The target is immunity protein Imm1 from Pseudonocardiaceae: MVELTAWYDQGQDDGEIVSTPDDLDRVLDVLAGREGRLLLDLHLAGDPGGPSLEVGVNSAGQLGSLNYTKGWEENWLSTSSPESPQPHEEHILYYYMMSDTEYPADCEIPLDVVRRAAHEFMRTGGERPTEPRWRALPDWMT

Starting minibinder: MKFTKEEILEVMDEMYNKSMKNLREGKTEEELKEARKELKKRYFKYQDPFGSFPLPKKLYIFLMEEFNAAIKEVEQ

Co-folded model of the target and the binder:
């Protein structure tokens, strides 16, 4: 289990320290209590260039999203779809503070899976969570 | 209005080079905090033009944490 920094508010000059599973739940609950589709970035404390997990929380839908990044070679997005993308892909918006980020609509998965994946990321010291299905980023995100 | 990929990379290069210059120049705590503030202003000025490209946010957080480590070291 490692210590994380959490980035989710424009006013932050420092990442909020996440030292325990309860700290992680507290930060996730802050986002879940807010209106909209909101993003939280989790990084390893003391290793900001290491793996990171961007967690989307869509509390009204009981859904969320995950974007795992490690170095320049790994960039994965959660997906509800086991098959290749449809020719006509729907987009949704998640917000980091006041700025939007477009994701494919099928990035959304059950929020309880999202929360368990964030805990797995913390517990493993930054390994890609194993419970979600993952896809490569679509070309329009790169 | 979104930036082209070339425009995004130019802004990222500027953010990186300016930040690394400040981090290498033996700045005081106050000067480092001012440089961190300027990085933050720059990132949020261009956040919408960056669109869905993930690298500017990753670079921003990396640089903010480098500034914070440098500030902490100088405080000690």

All structures and binding changes here come from a computational model's assessment of each variant, not from measurement.

Step 1. How would R36N, G51Y and F62L change the binder's engagement with the target?

Result: Predicted engagement weakens greatly. Originally, binder Arg36 forms a salt bridge with target Asp13, loop residue Gly51 grazes target Asp100, and Phe62 rests against target Pro48 and Gly49. The variant cannot be placed reliably, and no single edit can be blamed. The starting design remains the template, the best design so far.

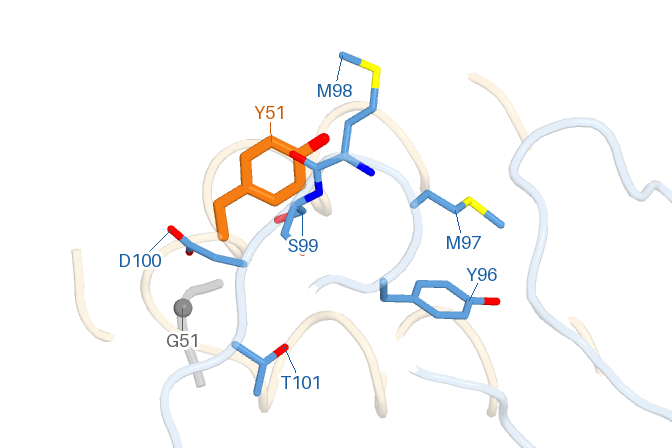
G51Y overlaid on the earlier pose near target Tyr96 through Thr101, with the old residue gray, the new orange and the target blue. Throughout, dashed lines are the polar contacts of just the one model drawn; the text goes by what most predictions agree on, which may be fewer bonds.

Step 2. Will the target be bound less tightly after R36N alone?

Result: Yes, far less tightly, the model predicts, and the pose is again uncertain. Short, neutral asparagine probably cannot replace the salt bridge from binder helix 2 to target Asp13.

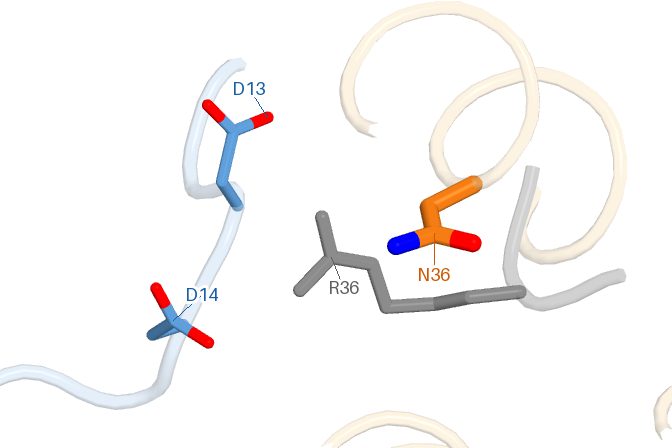
R36N beside target Asp13 and Asp14.

Step 3. What is the expected affinity change for the F53E variant?

Result: A predicted decrease. The binder's loop residue loses its packing against target Thr142, and hydrogen bonds from binder Asp48 and Ser52 to target Ser99 and Glu102 disappear. Another negative charge may be unwelcome near this acidic surface.

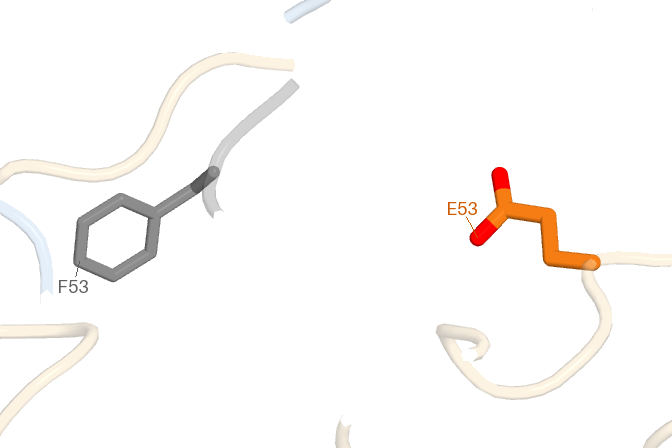
F53E, with the old binder overlaid on the new pose.

Step 4. How would L55K, Y60F and K72R change engagement?

Result: These helix 3 edits strengthen predicted engagement and enter the template. Binder Lys55 keeps leucine's contact with target Trp72, Phe60 newly brushes target Met97, and Arg72 gains a salt bridge to target Asp14. Binder Phe44 and Gln47 also pick up target Met98. The new charge pair plausibly helps, but no edit is tested alone.

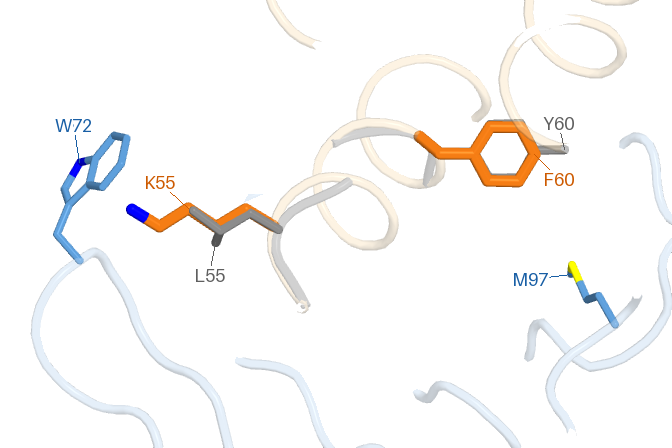
L55K and Y60F with target Trp72 and Met97.

Step 5. Will the target be bound less tightly after I61F?

Result: Yes, less tightly in the prediction. Binder Ile61, in helix 3, sits against target Trp7, Asp41 and His43. Phenylalanine keeps these and adds target Tyr96, but binder Phe44 and Gln47 lose target Met98. Despite new hydrogen bonds elsewhere, the ring may shift the binder unfavorably.

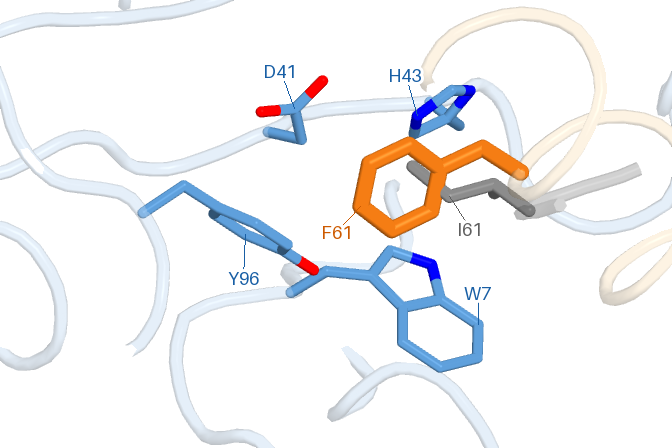
I61F among target Trp7, Asp41, His43 and Tyr96.

Step 6. What affinity change is expected for D48P?

Result: A computed decrease. Binder Asp48 gives up its hydrogen bond to target Ser99, and the binder also loses its Arg36 salt bridge and some contact with target Met98. Proline lacks the polar side chain and may distort helix 2.

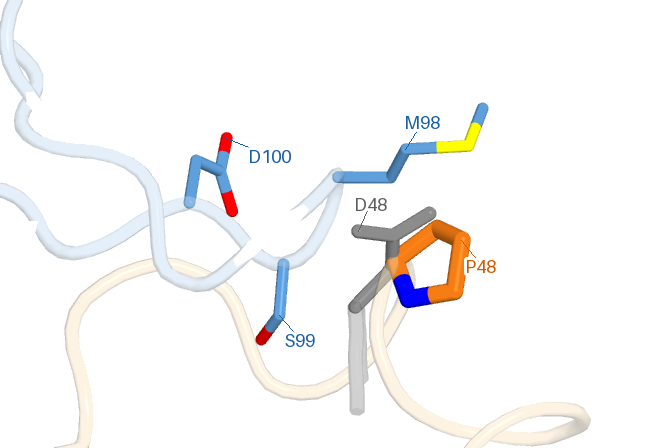
D48P near target Met98, Ser99 and Asp100.

Step 7. How would F62S change engagement?

Result: It weakens modelled engagement. Binder Phe62 covers target Pro48 and Gly49, whereas serine reaches only the proline, and binder Gln47 stops packing against target Met98. A broad nonpolar ring seems to suit the proline and glycine better.

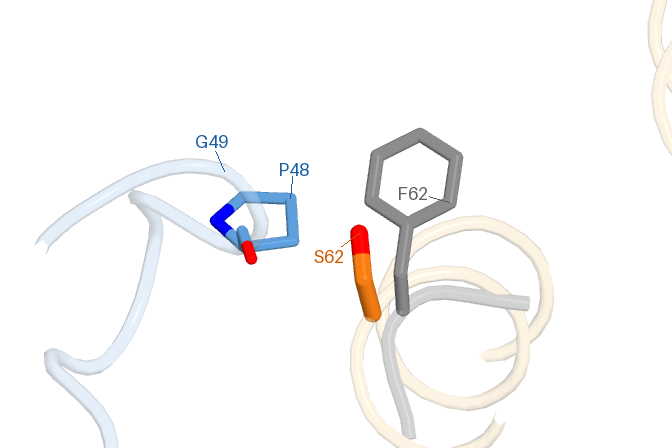
F62S facing target Pro48 and Gly49.

Step 8. Will the target be bound less tightly after G26A?

Result: No, it is predicted to be bound more tightly, and the edit joins the template. Neither residue at this binder loop position makes lasting contact with the target, so contacts do not explain the gain.

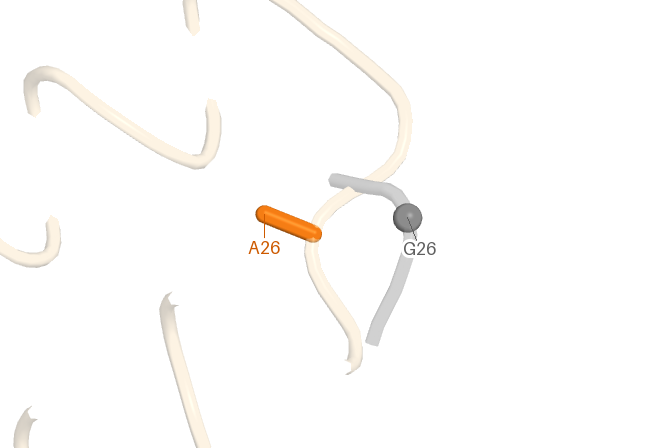
G26A, with no target residue close enough to show.

Step 9. What is the expected affinity change for the E65L variant?

Result: A large predicted decrease. Binder Glu65, in helix 3, hydrogen-bonds to target Thr5 and Trp7. Leucine still lies against target Trp7 and Pro48 but cannot make those bonds, a likely cause of the drop. Binder Gln47 also loses target Met98.

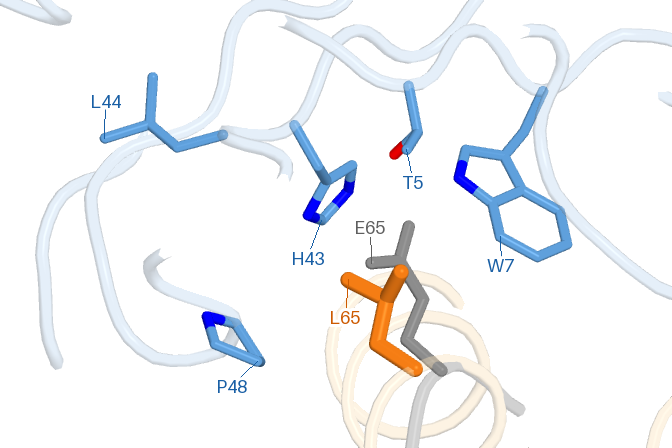
E65L near target Thr5, Trp7 and Pro48.

Step 10. How would R36V, D48N and F53A change engagement?

Result: They sharply weaken predicted engagement, leaving no trustworthy pose. The replaced residues supply a salt bridge to target Asp13, a hydrogen bond to Ser99 and packing against Thr142. Step 2 makes arginine's loss a suspect, though the effects cannot be separated here.

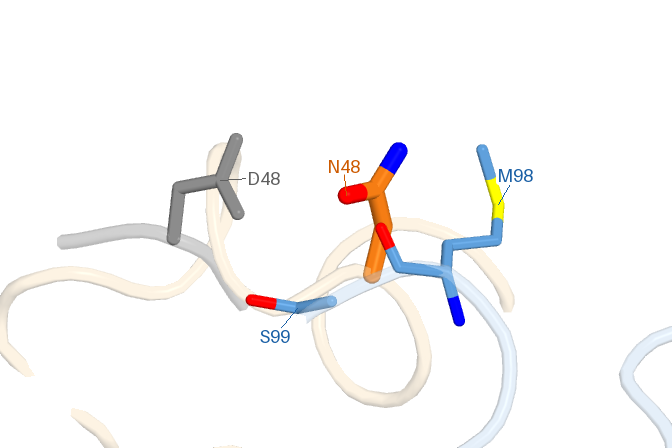
D48N overlaid on the earlier pose beside target Met98 and Ser99.

Step 11. Will the target be bound less tightly after E65I?

Result: Yes, the model expects looser binding. Like leucine, isoleucine preserves packing with target Trp7 and Pro48 while forfeiting the hydrogen bonds to Thr5 and Trp7. Nonpolar contact apparently cannot compensate.

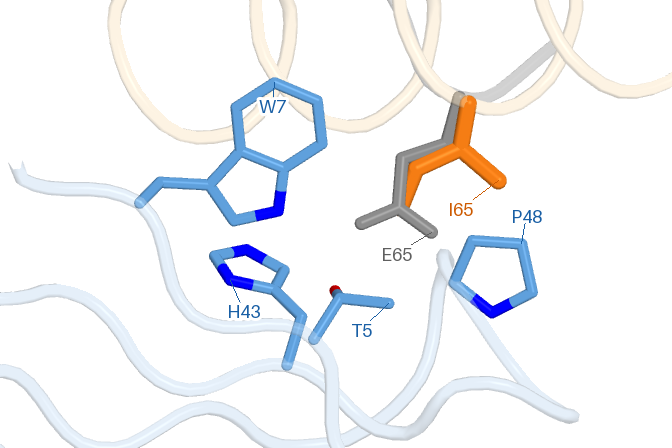
E65I with target Thr5, Trp7, His43 and Pro48.

Step 12. What affinity change is expected for F53N?

Result: A predicted increase, so the template takes the edit. Asparagine lies against target Thr142 just as phenylalanine does, leaving the gain unexplained by contacts. Together with step 3, this suggests that the binder loop accepts a neutral polar group more readily than a negative charge.

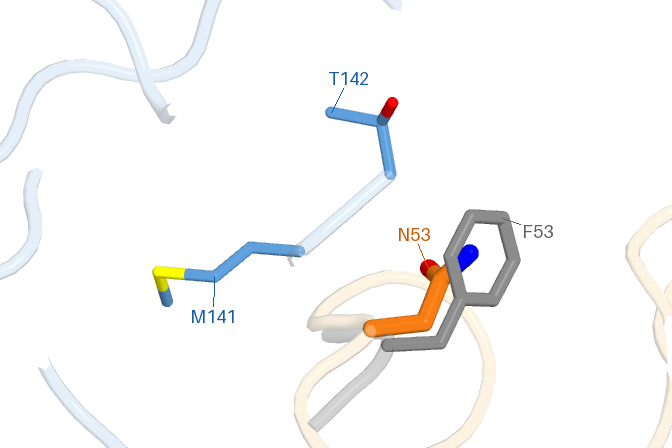
F53N beside target Met141 and Thr142.

Step 13. How would I61M change engagement?

Result: It weakens computed engagement. Both side chains meet target Trp7 and His43, but binder Glu65 now approaches the similarly charged target Asp14. Given step 5, compact, branched isoleucine may seat helix 3 better than longer residues do.

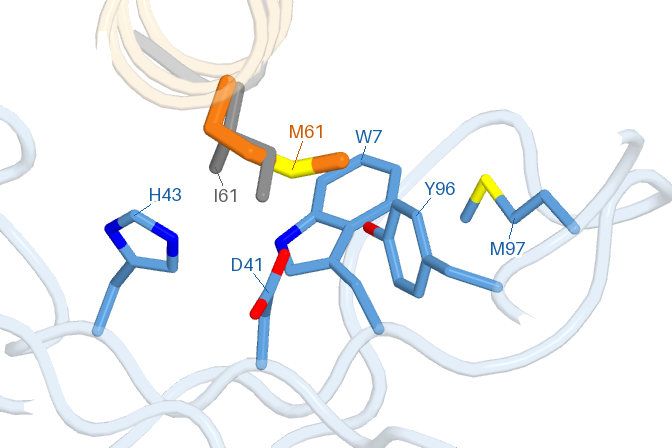
I61M near target Trp7, Asp41, His43 and Tyr96.

Step 14. Will the target be bound less tightly after R36Y, K40H and D48L?

Result: Yes, much less tightly by prediction, with no dependable pose. In the template, binder Arg36 and Lys40 both pair with target Asp13, Lys40 bonds to the backbone of target Gln10 and Gln12, and binder Asp48 bonds to target Ser99. The edits probably dismantle this polar network together.

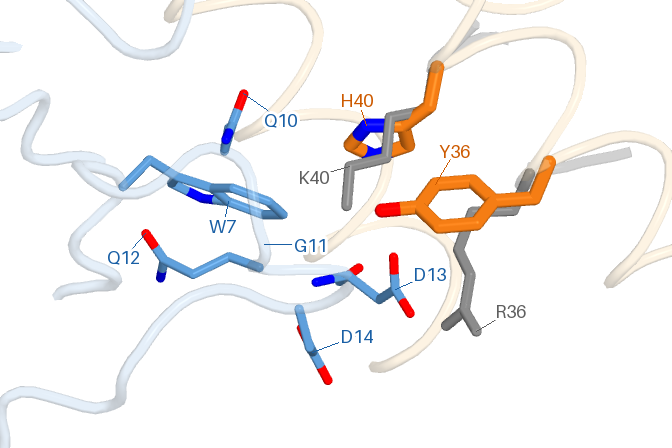
K40H and R36Y overlaid on the earlier pose near target Trp7 and Gln10 through Asp14.

Step 15. What affinity change is expected for Q47L, D48Y and K57M?

Result: A large modelled decrease. Binder Leu47 loses glutamine's hydrogen bonds to the backbone of target Tyr96 and Met98. Binder Tyr48 merely skims target Ser99 and Asp100, and Met57 touches target Glu54 without lysine's salt bridge. Binder Lys58 shifts to pair with target Asp41, apparently too little to offset the combined losses.

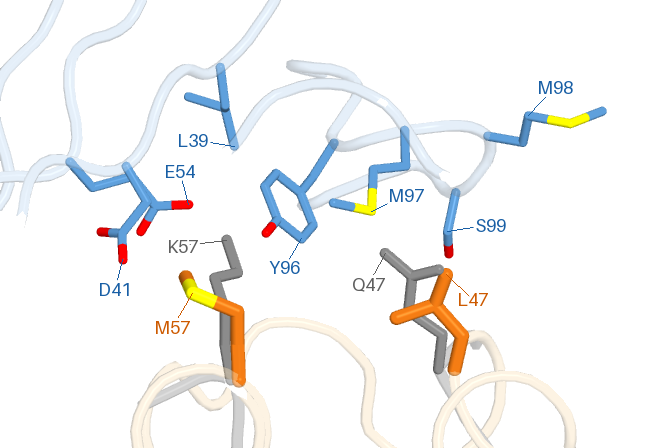
K57M and Q47L with target Glu54, Tyr96, Met98 and Ser99.

Step 16. How would E65G change engagement?

Result: It weakens predicted engagement. The hydrogen bonds to target Thr5 and Trp7 vanish, leaving only a glancing contact with Pro48. Binder Lys58 and Leu59 also slip off target Trp72, and binder Phe62 off target Pro48, so flexible glycine may additionally loosen helix 3.

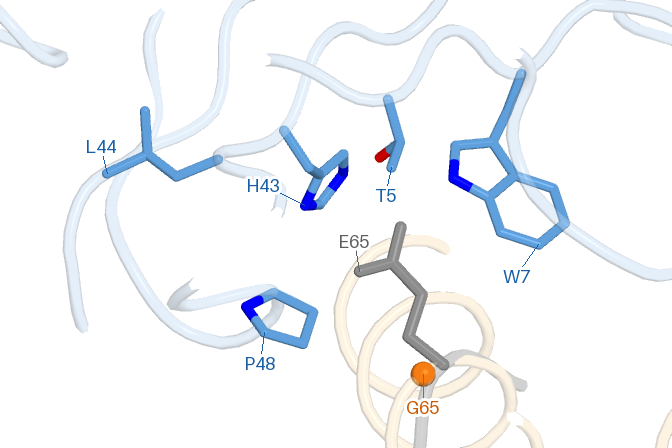
E65G near target Thr5, Trp7 and Pro48.

Step 17. Will the target be bound less tightly after F3L, E66L and E73K?

Result: No, about equally tightly in the model, and the template stays. Binder positions 3 and 73 have no consistent target contact before or after. Binder Glu66's faint touch on target Pro48 is lost, as is binder Lys5's packing against target Thr142, suggesting that these contacts are peripheral.

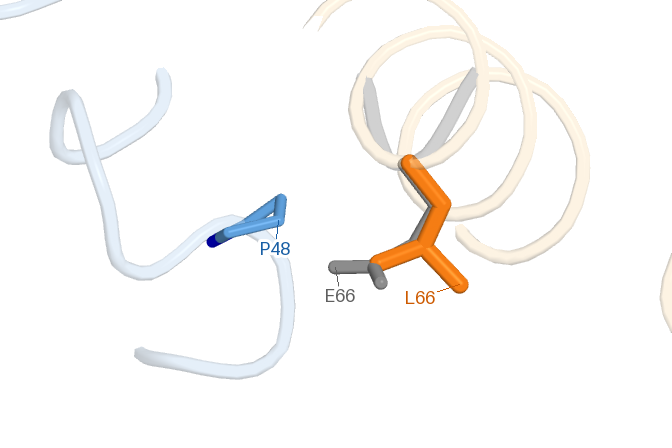
E66L beside target Pro48.

Step 18. What affinity change is expected for L59K, E65D and N68S?

Result: A large predicted decrease, with the binder's placement unresolved. In the template, Leu59 leans on target Trp72, Glu65 bonds to target Thr5 and Trp7, and Asn68 bonds to target Asp13 and Asp14. Aspartate and serine may fall short of those partners, while lysine brings charge to a nonpolar contact. Their separate effects are unknown.

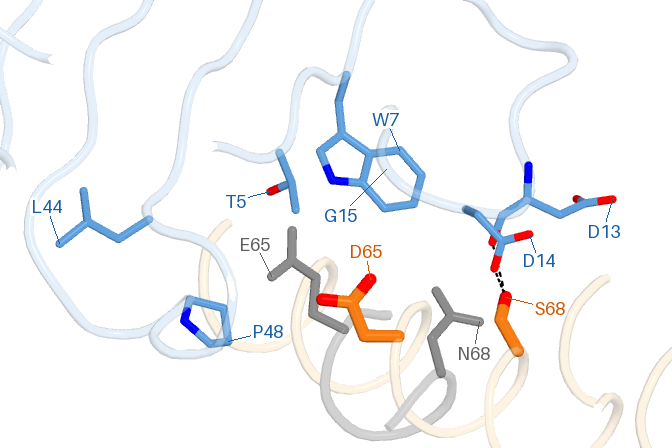
E65D and N68S near target Thr5, Trp7, Asp13 and Asp14.

The best design, from step 12, carries G26A, F53N, L55K, Y60F and K72R and is predicted to bind far better than the start: MKFTKEEILEVMDEMYNKSMKNLREAKTEEELKEARKELKKRYFKYQDPFGSNPKPKKLFIFLMEEFNAAIREVEQ

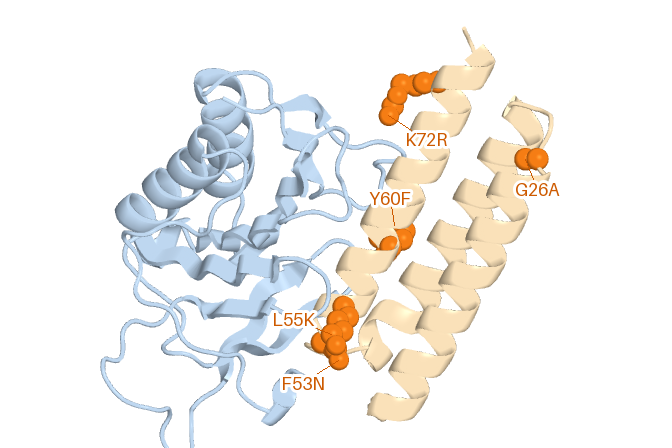
The final complex, with the target pale blue, the binder pale orange and side chains that differ from the start as orange spheres.

The predictions favor a binder with well-matched polar groups on two helices. On helix 2, that means positive Arg36 and Lys40 facing target Asp13, with Gln47 and Asp48 hydrogen-bonding along target Tyr96 to Ser99. On helix 3, it means Glu65 for target Thr5 and Trp7, Lys57 for target Glu54, and Asn68 and Arg72 for target Asp14. Single edits support binder Arg36, Asp48 and Glu65; the rest depend on combined edits.

For packing, the model prefers branched Ile61 against target Trp7 and His43, aromatic Phe62 over target Pro48 and Gly49, and neutral Asn53 beside target Thr142. It disfavors trading the binder's polar anchors for nonpolar residues, lengthening position 61, shrinking position 62, or placing proline at 48 or glutamate at 53.